# Nanobody substitutions at the interface with a muconolactone isomerase domain

The target was a muconolactone isomerase domain-containing protein from Actinomycetota.

Target sequence: MNSYMVVATFKDGVTQEEIRELIPAEQAQAKVLEEKGLLGVIKVAMPRRTVFIEAFAQDETDLASTIASLPLAKLWDLEFFATTPPAGTLPQ

Starting nanobody (the binder), numbered sequentially along the chain: QVQLQESGGGLVQAGGSLRLSCAASGSLDSFYMTGWYRQAPGKEREFVAGIFWFGITIYADSVKGRFTISRDNDTVYLQMNSLKPEDTAVYYCAASSQLTFGSVSRHAYWGQGTQVTVSS

Predicted starting complex, target first:
Amino acid sequence: MNSYMVVATFKDGVTQEEIRELIPAEQAQAKVLEEKGLLGVIKVAMPRRTVFIEAFAQDETDLASTIASLPLAKLWDLEFFATTPPAGTLPQ
Amino acid sequence: QVQLQESGGGLVQAGGSLRLSCAASGSLDSFYMTGWYRQAPGKEREFVAGIFWFGITIYADSVKGRFTISRDNDTVYLQMNSLKPEDTAVYYCAASSQLTFGSVSRHAYWGQGTQVTVSS
């Protein structure tokens, strides 16, 4: 398993109602992925409407499929970054 | 690290109201969602209401129209109206730094719970 950071920013024009309608399905799918160890800790950036999602996959193809399985993914602009810990240490 | 403390539980007759509070020891701004769960005797803990960092609220079908979640700074409230005996449970406040509350304690923080008892 490789480590990734997924940067998910809501597309322009996405409404709160569109998000709210998908939340029940999003919660169900996210639970499945978290229980499989495919999603980790997240950070949020309110001014940018952005979620930073720690994720784990064998490669970017599997990562893309995993993230696309989340109902909210169709409302996001996505970027994937392969990550490694800094040599000898982790962030605090 | 945040500690959550619920208050406002008690005994109430059916049709009555209660307001639960959840005070956080630190900022809730870093959490993806905060909310309320409940557990009745002999049942699994179940979702009641949640509020996301982008402000959307969600409710379990069984409480829609009767319960309202709100947040003021680092305190989350659950206004419970038209209470039914089926609402009897321990109510837990929770905050999550994952997309869900998950079962892993390092990613979700839970309060100790407050008892709500609704008599018929």

All structures and binding changes described here were computed, and none was measured.

## The helical face and the strand edge

The first variant changed isoleucine 58 to threonine in the binder's CDR2, where the isoleucine lay against target Ile23. Predicted affinity fell below that of the starting design. No reliable pose was obtained, so the structural cause remained unknown.

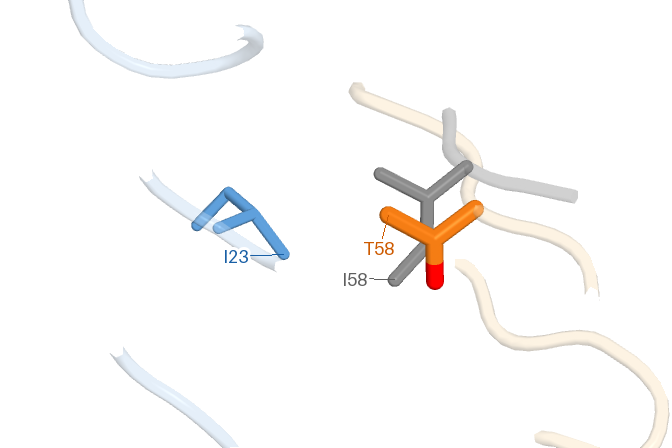
Isoleucine 58 to threonine near target Ile23, with the old side chain gray, the new one orange and target residues blue. The close-ups each come from a single predicted structure, whose polar contacts are dashed; a bond that most other predictions lack is treated as absent in the text.

Threonine 100 to histidine altered a CDR3 residue that touched target Gln27, Ala30, Lys31 and Glu34 and hydrogen-bonded to Glu34. With this substitution, recognition was predicted to improve greatly, and the variant became the working design. The histidine rested on Ala30 and Lys31 and kept the backbone bond to Glu34. Elsewhere, binder Ser30 and Ser97 gained hydrogen bonds to the backbones of target Val44 and Ile42, respectively, and binder Gln98 gained one to Glu34. The benefit may have come from better seating of both loops.

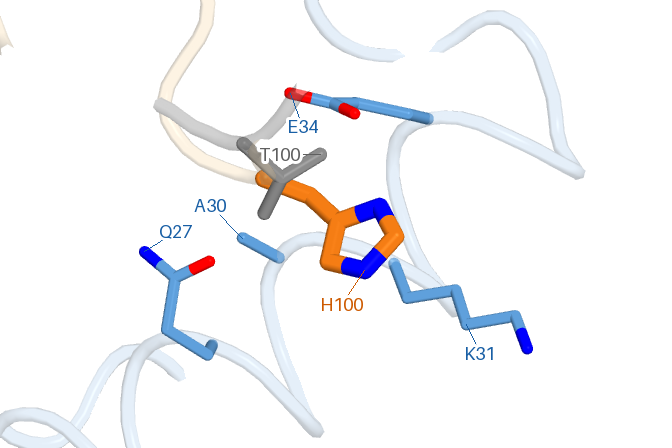
Threonine 100 to histidine, with target Gln27, Ala30, Lys31 and Glu34.

Serine 97 to aspartate replaced a CDR3 residue hydrogen-bonded to target Lys43 and the Ile42 backbone. Its effect was to reduce predicted binding. The aspartate kept the backbone pairing, touched target Val41 and formed a salt bridge with Lys43, but lost the side-chain bond to Ile42. The salt bridge perhaps failed to repay the cost of removing water from a charge beside a nonpolar residue.

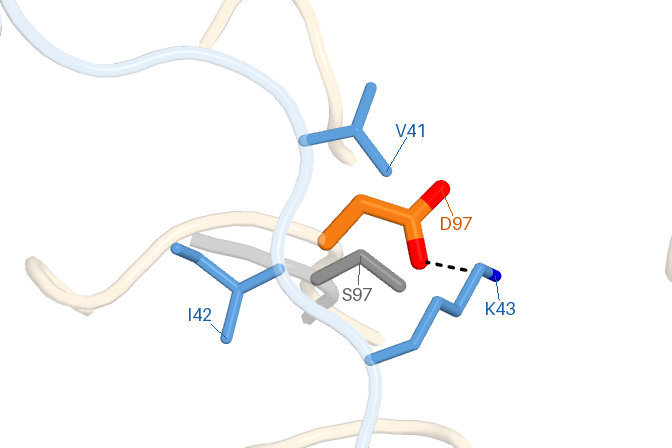
Serine 97 to aspartate, with target Val41, Ile42 and Lys43.

Isoleucine 56 to valine shortened a CDR2 side chain that contacted target Gln16, Ile19, Arg20 and Ile23. Computed affinity stood below that of the working design. The valine reached only Gln16 and Arg20, suggesting that lost hydrophobic contact with the target isoleucines mattered in this background.

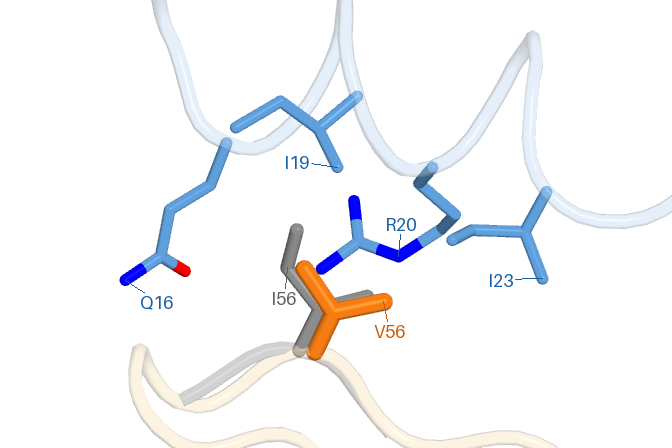
Isoleucine 56 to valine, with target Gln16, Ile19, Arg20 and Ile23.

Serine 30 to methionine was made in CDR1, where the serine paired backbone to backbone with target Val44. Recognition was expected to deteriorate. The pairing survived and binder Tyr32 gained contact with Val44, but binder Ser97 lost its side-chain bond to target Ile42. The methionine found no partner, so its bulk may only have disturbed the fit.

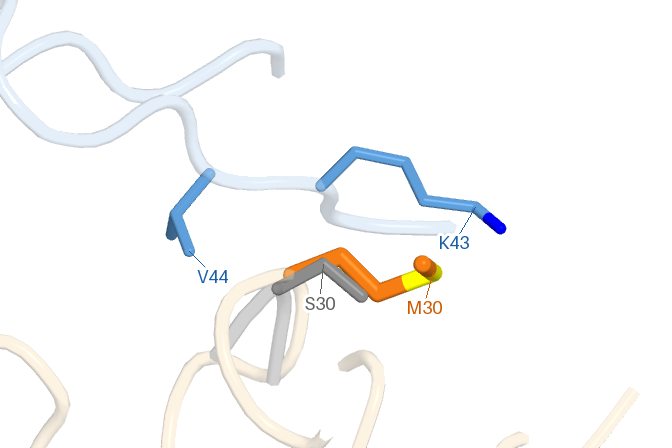
Serine 30 to methionine, with target Lys43 and Val44.

Glutamine 98 to tyrosine replaced a CDR3 residue that touched and hydrogen-bonded to target Glu34. The substitution weakened modelled binding. The ring lay on target Gly40 and Val41 instead, and binder Ser97 again lost its side-chain bond to Ile42. The new packing apparently did not make up for the polar contacts.

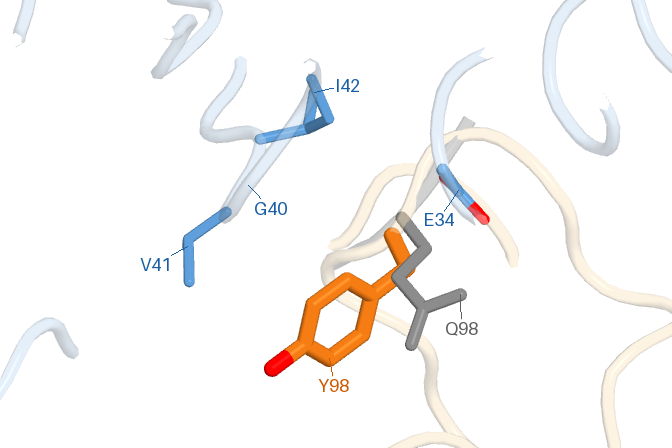
Glutamine 98 to tyrosine, with target Glu34, Gly40, Val41 and Ile42.

Phenylalanine 101 to serine changed a CDR3 residue whose only contact was a backbone hydrogen bond to target Gln27. Predicted affinity rose above that of the working design, and the substitution was retained. The serine kept that bond and added one through its hydroxyl. A small polar group probably suited the glutamine better than a ring with nothing to pack against.

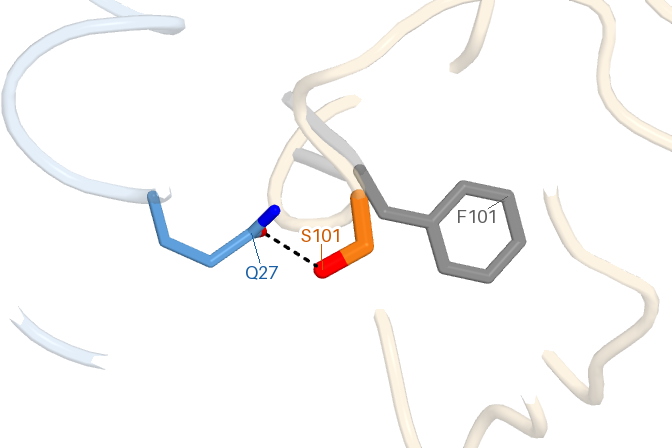
Phenylalanine 101 to serine, with target Gln27.

## The hydrophobic side chains of CDR1 and CDR2

Isoleucine 58 to phenylalanine enlarged a binder residue that now only grazed target Ile23 and Gln27. Recognition was predicted to deteriorate sharply. The ring settled on Ile23 and binder Trp53 gained target Val51, but binder Tyr32, Phe54 and Leu99 lost target Val51, Phe10 and Leu39, respectively. A different shape at this peripheral position seemed to shift packing across the interface.

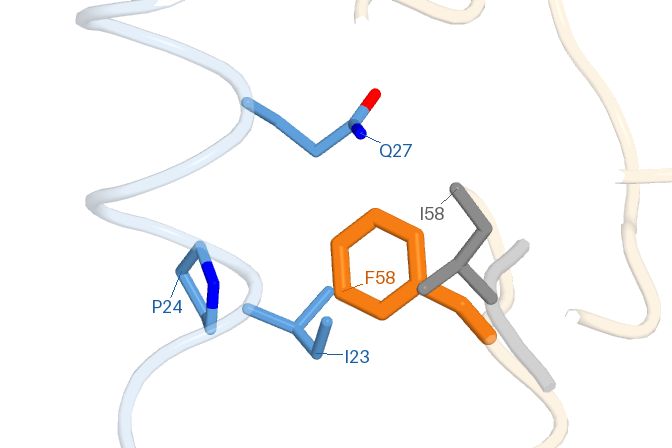
Isoleucine 58 to phenylalanine, with target Ile23, Pro24 and Gln27.

Tryptophan 53 to phenylalanine altered a CDR2 residue nestled against target Phe10, Val44, Met46 and Arg49. This greatly reduced computed binding. The smaller ring kept Phe10 and Val44 but turned toward target Ile19 and Leu72. Binder Phe54 took over Met46 and Arg49 while losing target Ile23, and binder Tyr32 lost target Val51. The larger indole probably held the aromatic cluster in a better arrangement.

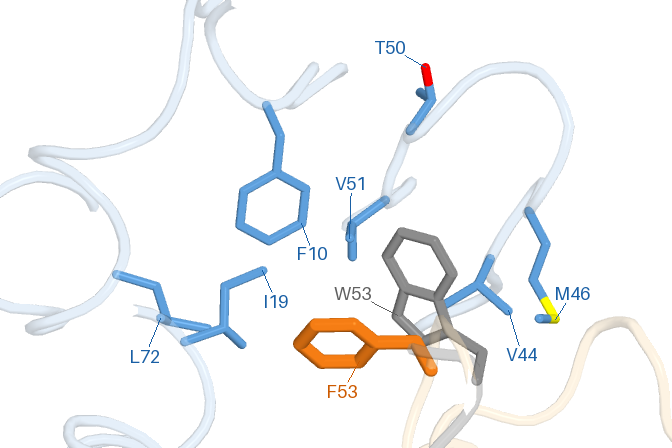
Tryptophan 53 to phenylalanine, with target Phe10, Ile19, Val44, Met46, Thr50, Val51 and Leu72.

Isoleucine 56 to aspartate placed a charge where the binder lay on target Gln16, Ile19 and Arg20. Modelled affinity stood far below that of the working design. The aspartate hydrogen-bonded to Gln16 and formed a salt bridge with Arg20, but left Ile19. Binder Phe54 also lost target Phe10, and binder Leu99 lost target Leu39 and Glu34. Nonpolar coverage appeared more valuable here than charge pairing.

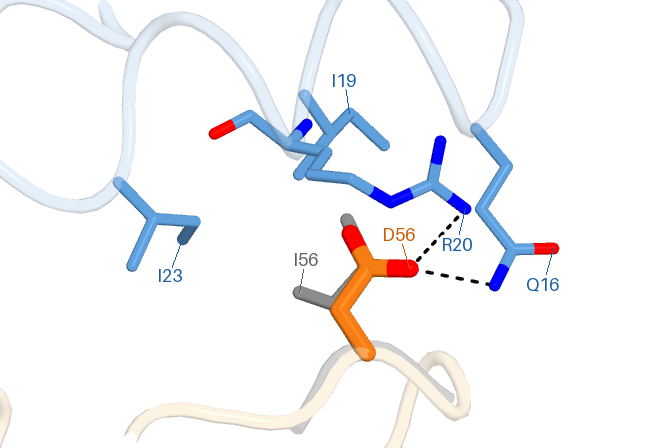
Isoleucine 56 to aspartate, with target Gln16, Ile19, Arg20 and Ile23.

Tyrosine 32 to phenylalanine removed the hydroxyl from a CDR1 ring resting on target Ile42 and Val51. Recognition was expected to worsen considerably. The ring kept both partners, although binder Phe54 lost target Phe10 and binder Leu99 lost target Leu39 and Glu34. The hydroxyl may have helped position the loops, but the local contacts did not explain so large an effect.

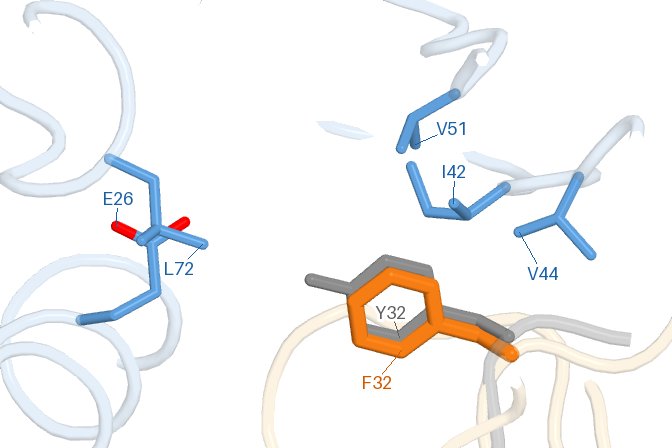
Tyrosine 32 to phenylalanine, with target Glu26, Ile42, Val44, Val51 and Leu72.

## The target strands and the adjoining helix

Serine 97 to methionine replaced a binder residue that touched target Ile42 and bonded to its backbone through both main chain and side chain. The substitution boosted predicted binding and was carried forward. The methionine preserved the backbone pairing and lay along target Val41 and Lys43. Like aspartate, it gave up the hydroxyl's bond, but an uncharged, flexible chain probably better matched the valine and the lysine's hydrocarbon stem.

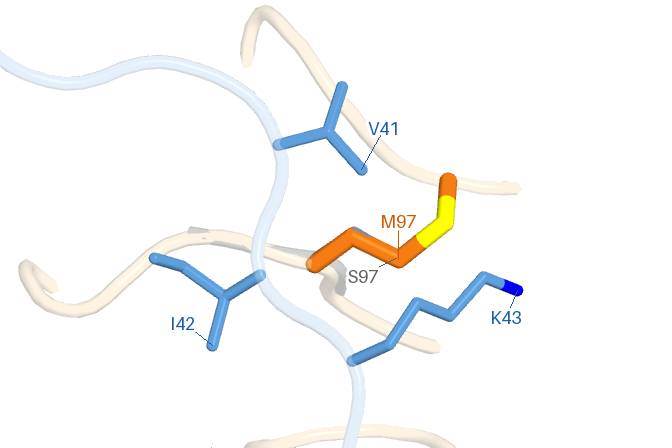
Serine 97 to methionine, with target Val41, Ile42 and Lys43.

Phenylalanine 52 to alanine removed a CDR2 ring that covered target Ile23 and Gln27. Computed affinity dropped far below that of the working design. The complex could not be modelled with confidence, so an anchoring role for the ring was plausible but unconfirmed.

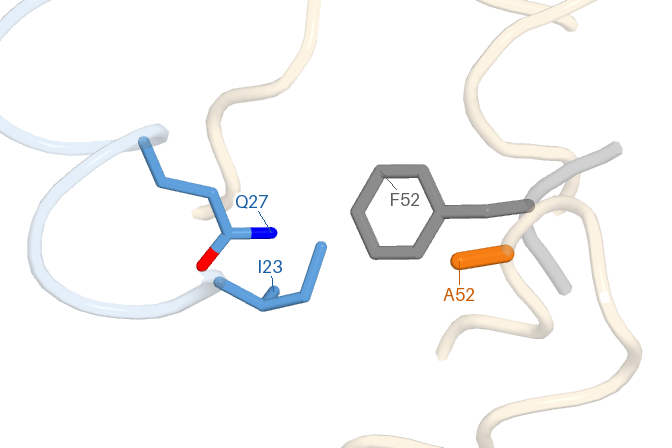
Phenylalanine 52 to alanine, with target Ile23 and Gln27.

Tyrosine 32 to methionine changed the binder ring that now spanned target Ile42, Val44 and Val51. Recognition was predicted to decline steeply. The methionine kept Ile42 and Val51 but missed Val44. As with phenylalanine at this position, binder Phe54 lost target Phe10 and binder Leu99 lost target Leu39, suggesting that hydrophobicity alone could not preserve the fit.

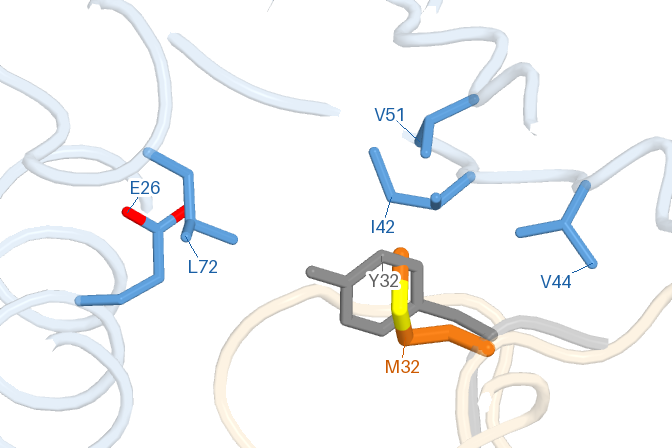
Tyrosine 32 to methionine, with target Glu26, Ile42, Val44, Val51 and Leu72.

Isoleucine 56 to valine was tested again in the updated working design, where the isoleucine touched target Gln16, Ile19 and Arg20. This time it left modelled binding about where it was, and isoleucine was kept. The valine gave up Gln16 but held Ile19 and Arg20. Both unfavorable variants at this position had lost Ile19, which pointed to that contact as the important one.

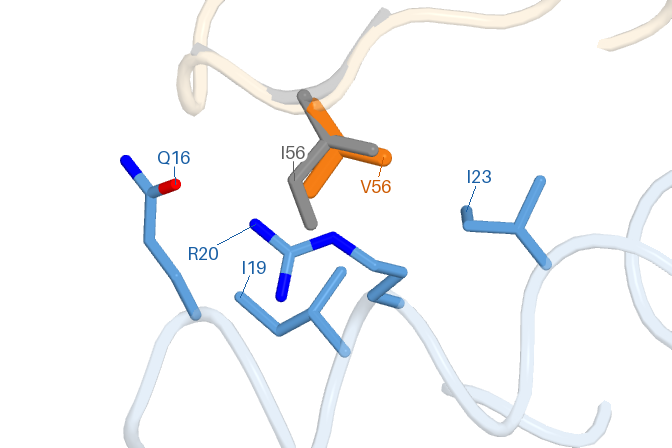
Isoleucine 56 to valine, with target Gln16, Ile19, Arg20 and Ile23.

Isoleucine 58 to valine trimmed the binder side chain that skimmed target Ile23 and Gln27. Predicted affinity stood far below that of the working design. The valine contacted Ile23, but binder Phe54 lost that residue and gained target Arg49. Binder Asp29 lost target Met46, and binder Leu99 lost its bond to Gln27. Since smaller, larger and polar replacements all fared poorly, isoleucine may have acted as a spacer.

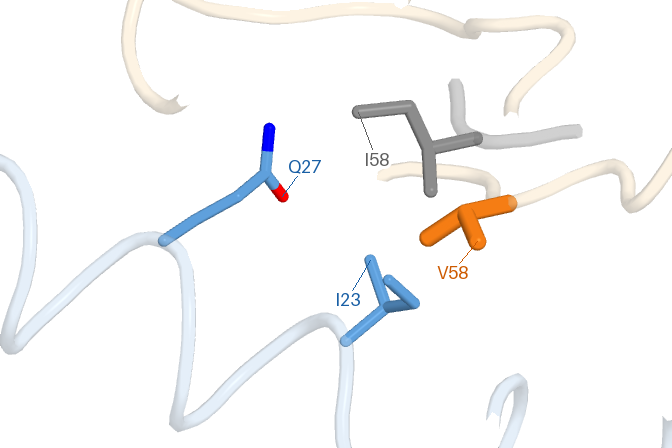
Isoleucine 58 to valine, with target Ile23 and Gln27.

Tyrosine 32 to isoleucine put a branched side chain where the binder ring met target Ile42, Val44 and Val51. Recognition was expected to deteriorate markedly. The isoleucine missed Val51, while binder Asp29 lost target Met46 and binder Leu99 lost target Leu39. Every replacement of this tyrosine had cost the Leu39 contact, consistent with a role in positioning the neighboring loop.

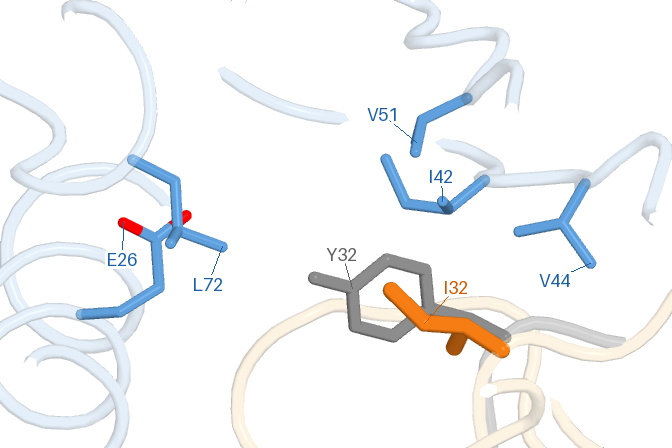
Tyrosine 32 to isoleucine, with target Glu26, Ile42, Val44, Val51 and Leu72.

Leucine 99 to proline altered a CDR3 residue that packed among target Ala30, Leu39, Ile42 and Leu70 and made a backbone bond to Gln27. This reduced computed binding. The proline kept that bond but touched only Glu26, Gln27 and Ala30 on the helix, and binder Ser101 lost its bonds to Gln27. Despite some new contacts elsewhere, the short, rigid ring probably left the hydrophobic pocket underfilled.

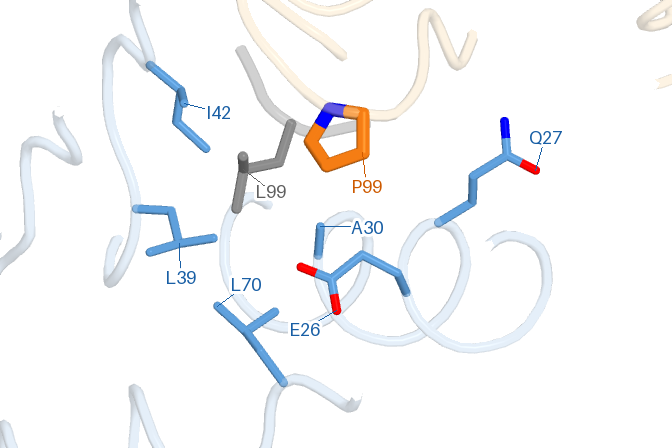
Leucine 99 to proline, with target Glu26, Gln27, Ala30, Leu39, Ile42 and Leu70.

## The resulting design and the target's preferences

The best design combined threonine 100 to histidine, phenylalanine 101 to serine and serine 97 to methionine. It was predicted to bind far better than the starting nanobody, and its interface was modelled with confidence.

Final sequence: QVQLQESGGGLVQAGGSLRLSCAASGSLDSFYMTGWYRQAPGKEREFVAGIFWFGITIYADSVKGRFTISRDNDTVYLQMNSLKPEDTAVYYCAASMQLHSGSVSRHAYWGQGTQVTVSS

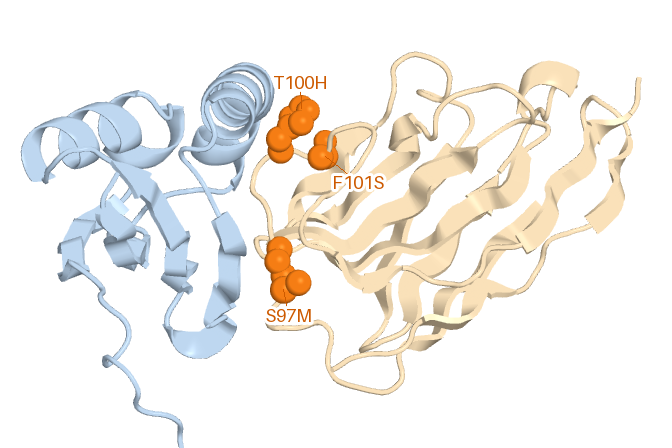
The whole final complex, with the target pale blue, the binder pale orange and side chains differing from the start as orange spheres.

The predictions favored an aromatic core: binder Tyr32 on target Ile42, Val44 and Val51, Trp53 on target Phe10, Val44, Met46 and Arg49, and Phe52 on target Ile23 and Gln27. Binder Phe54 completed this cluster but was not varied. Around it, they favored an aliphatic residue at binder position 56 that reached target Ile19, isoleucine at 58, and leucine at 99 to fill the pocket by target Leu39 and Leu70.

Along the target strand, the preferred design paired its backbone with Val44 and Ile42, using a small serine at position 30 and a long, uncharged methionine at 97. Toward the target helix, polar residues were favored: glutamine at 98, histidine at 100 against Ala30 and Lys31, and serine at 101 bonded to Gln27.

The predictions argued against shrinking the core aromatics, removing the Tyr32 hydroxyl, reshaping Ile58, adding bulk at 30 or 98, and placing proline at 99. They also disfavored aspartate at 56 or 97, even though each formed a salt bridge with the target.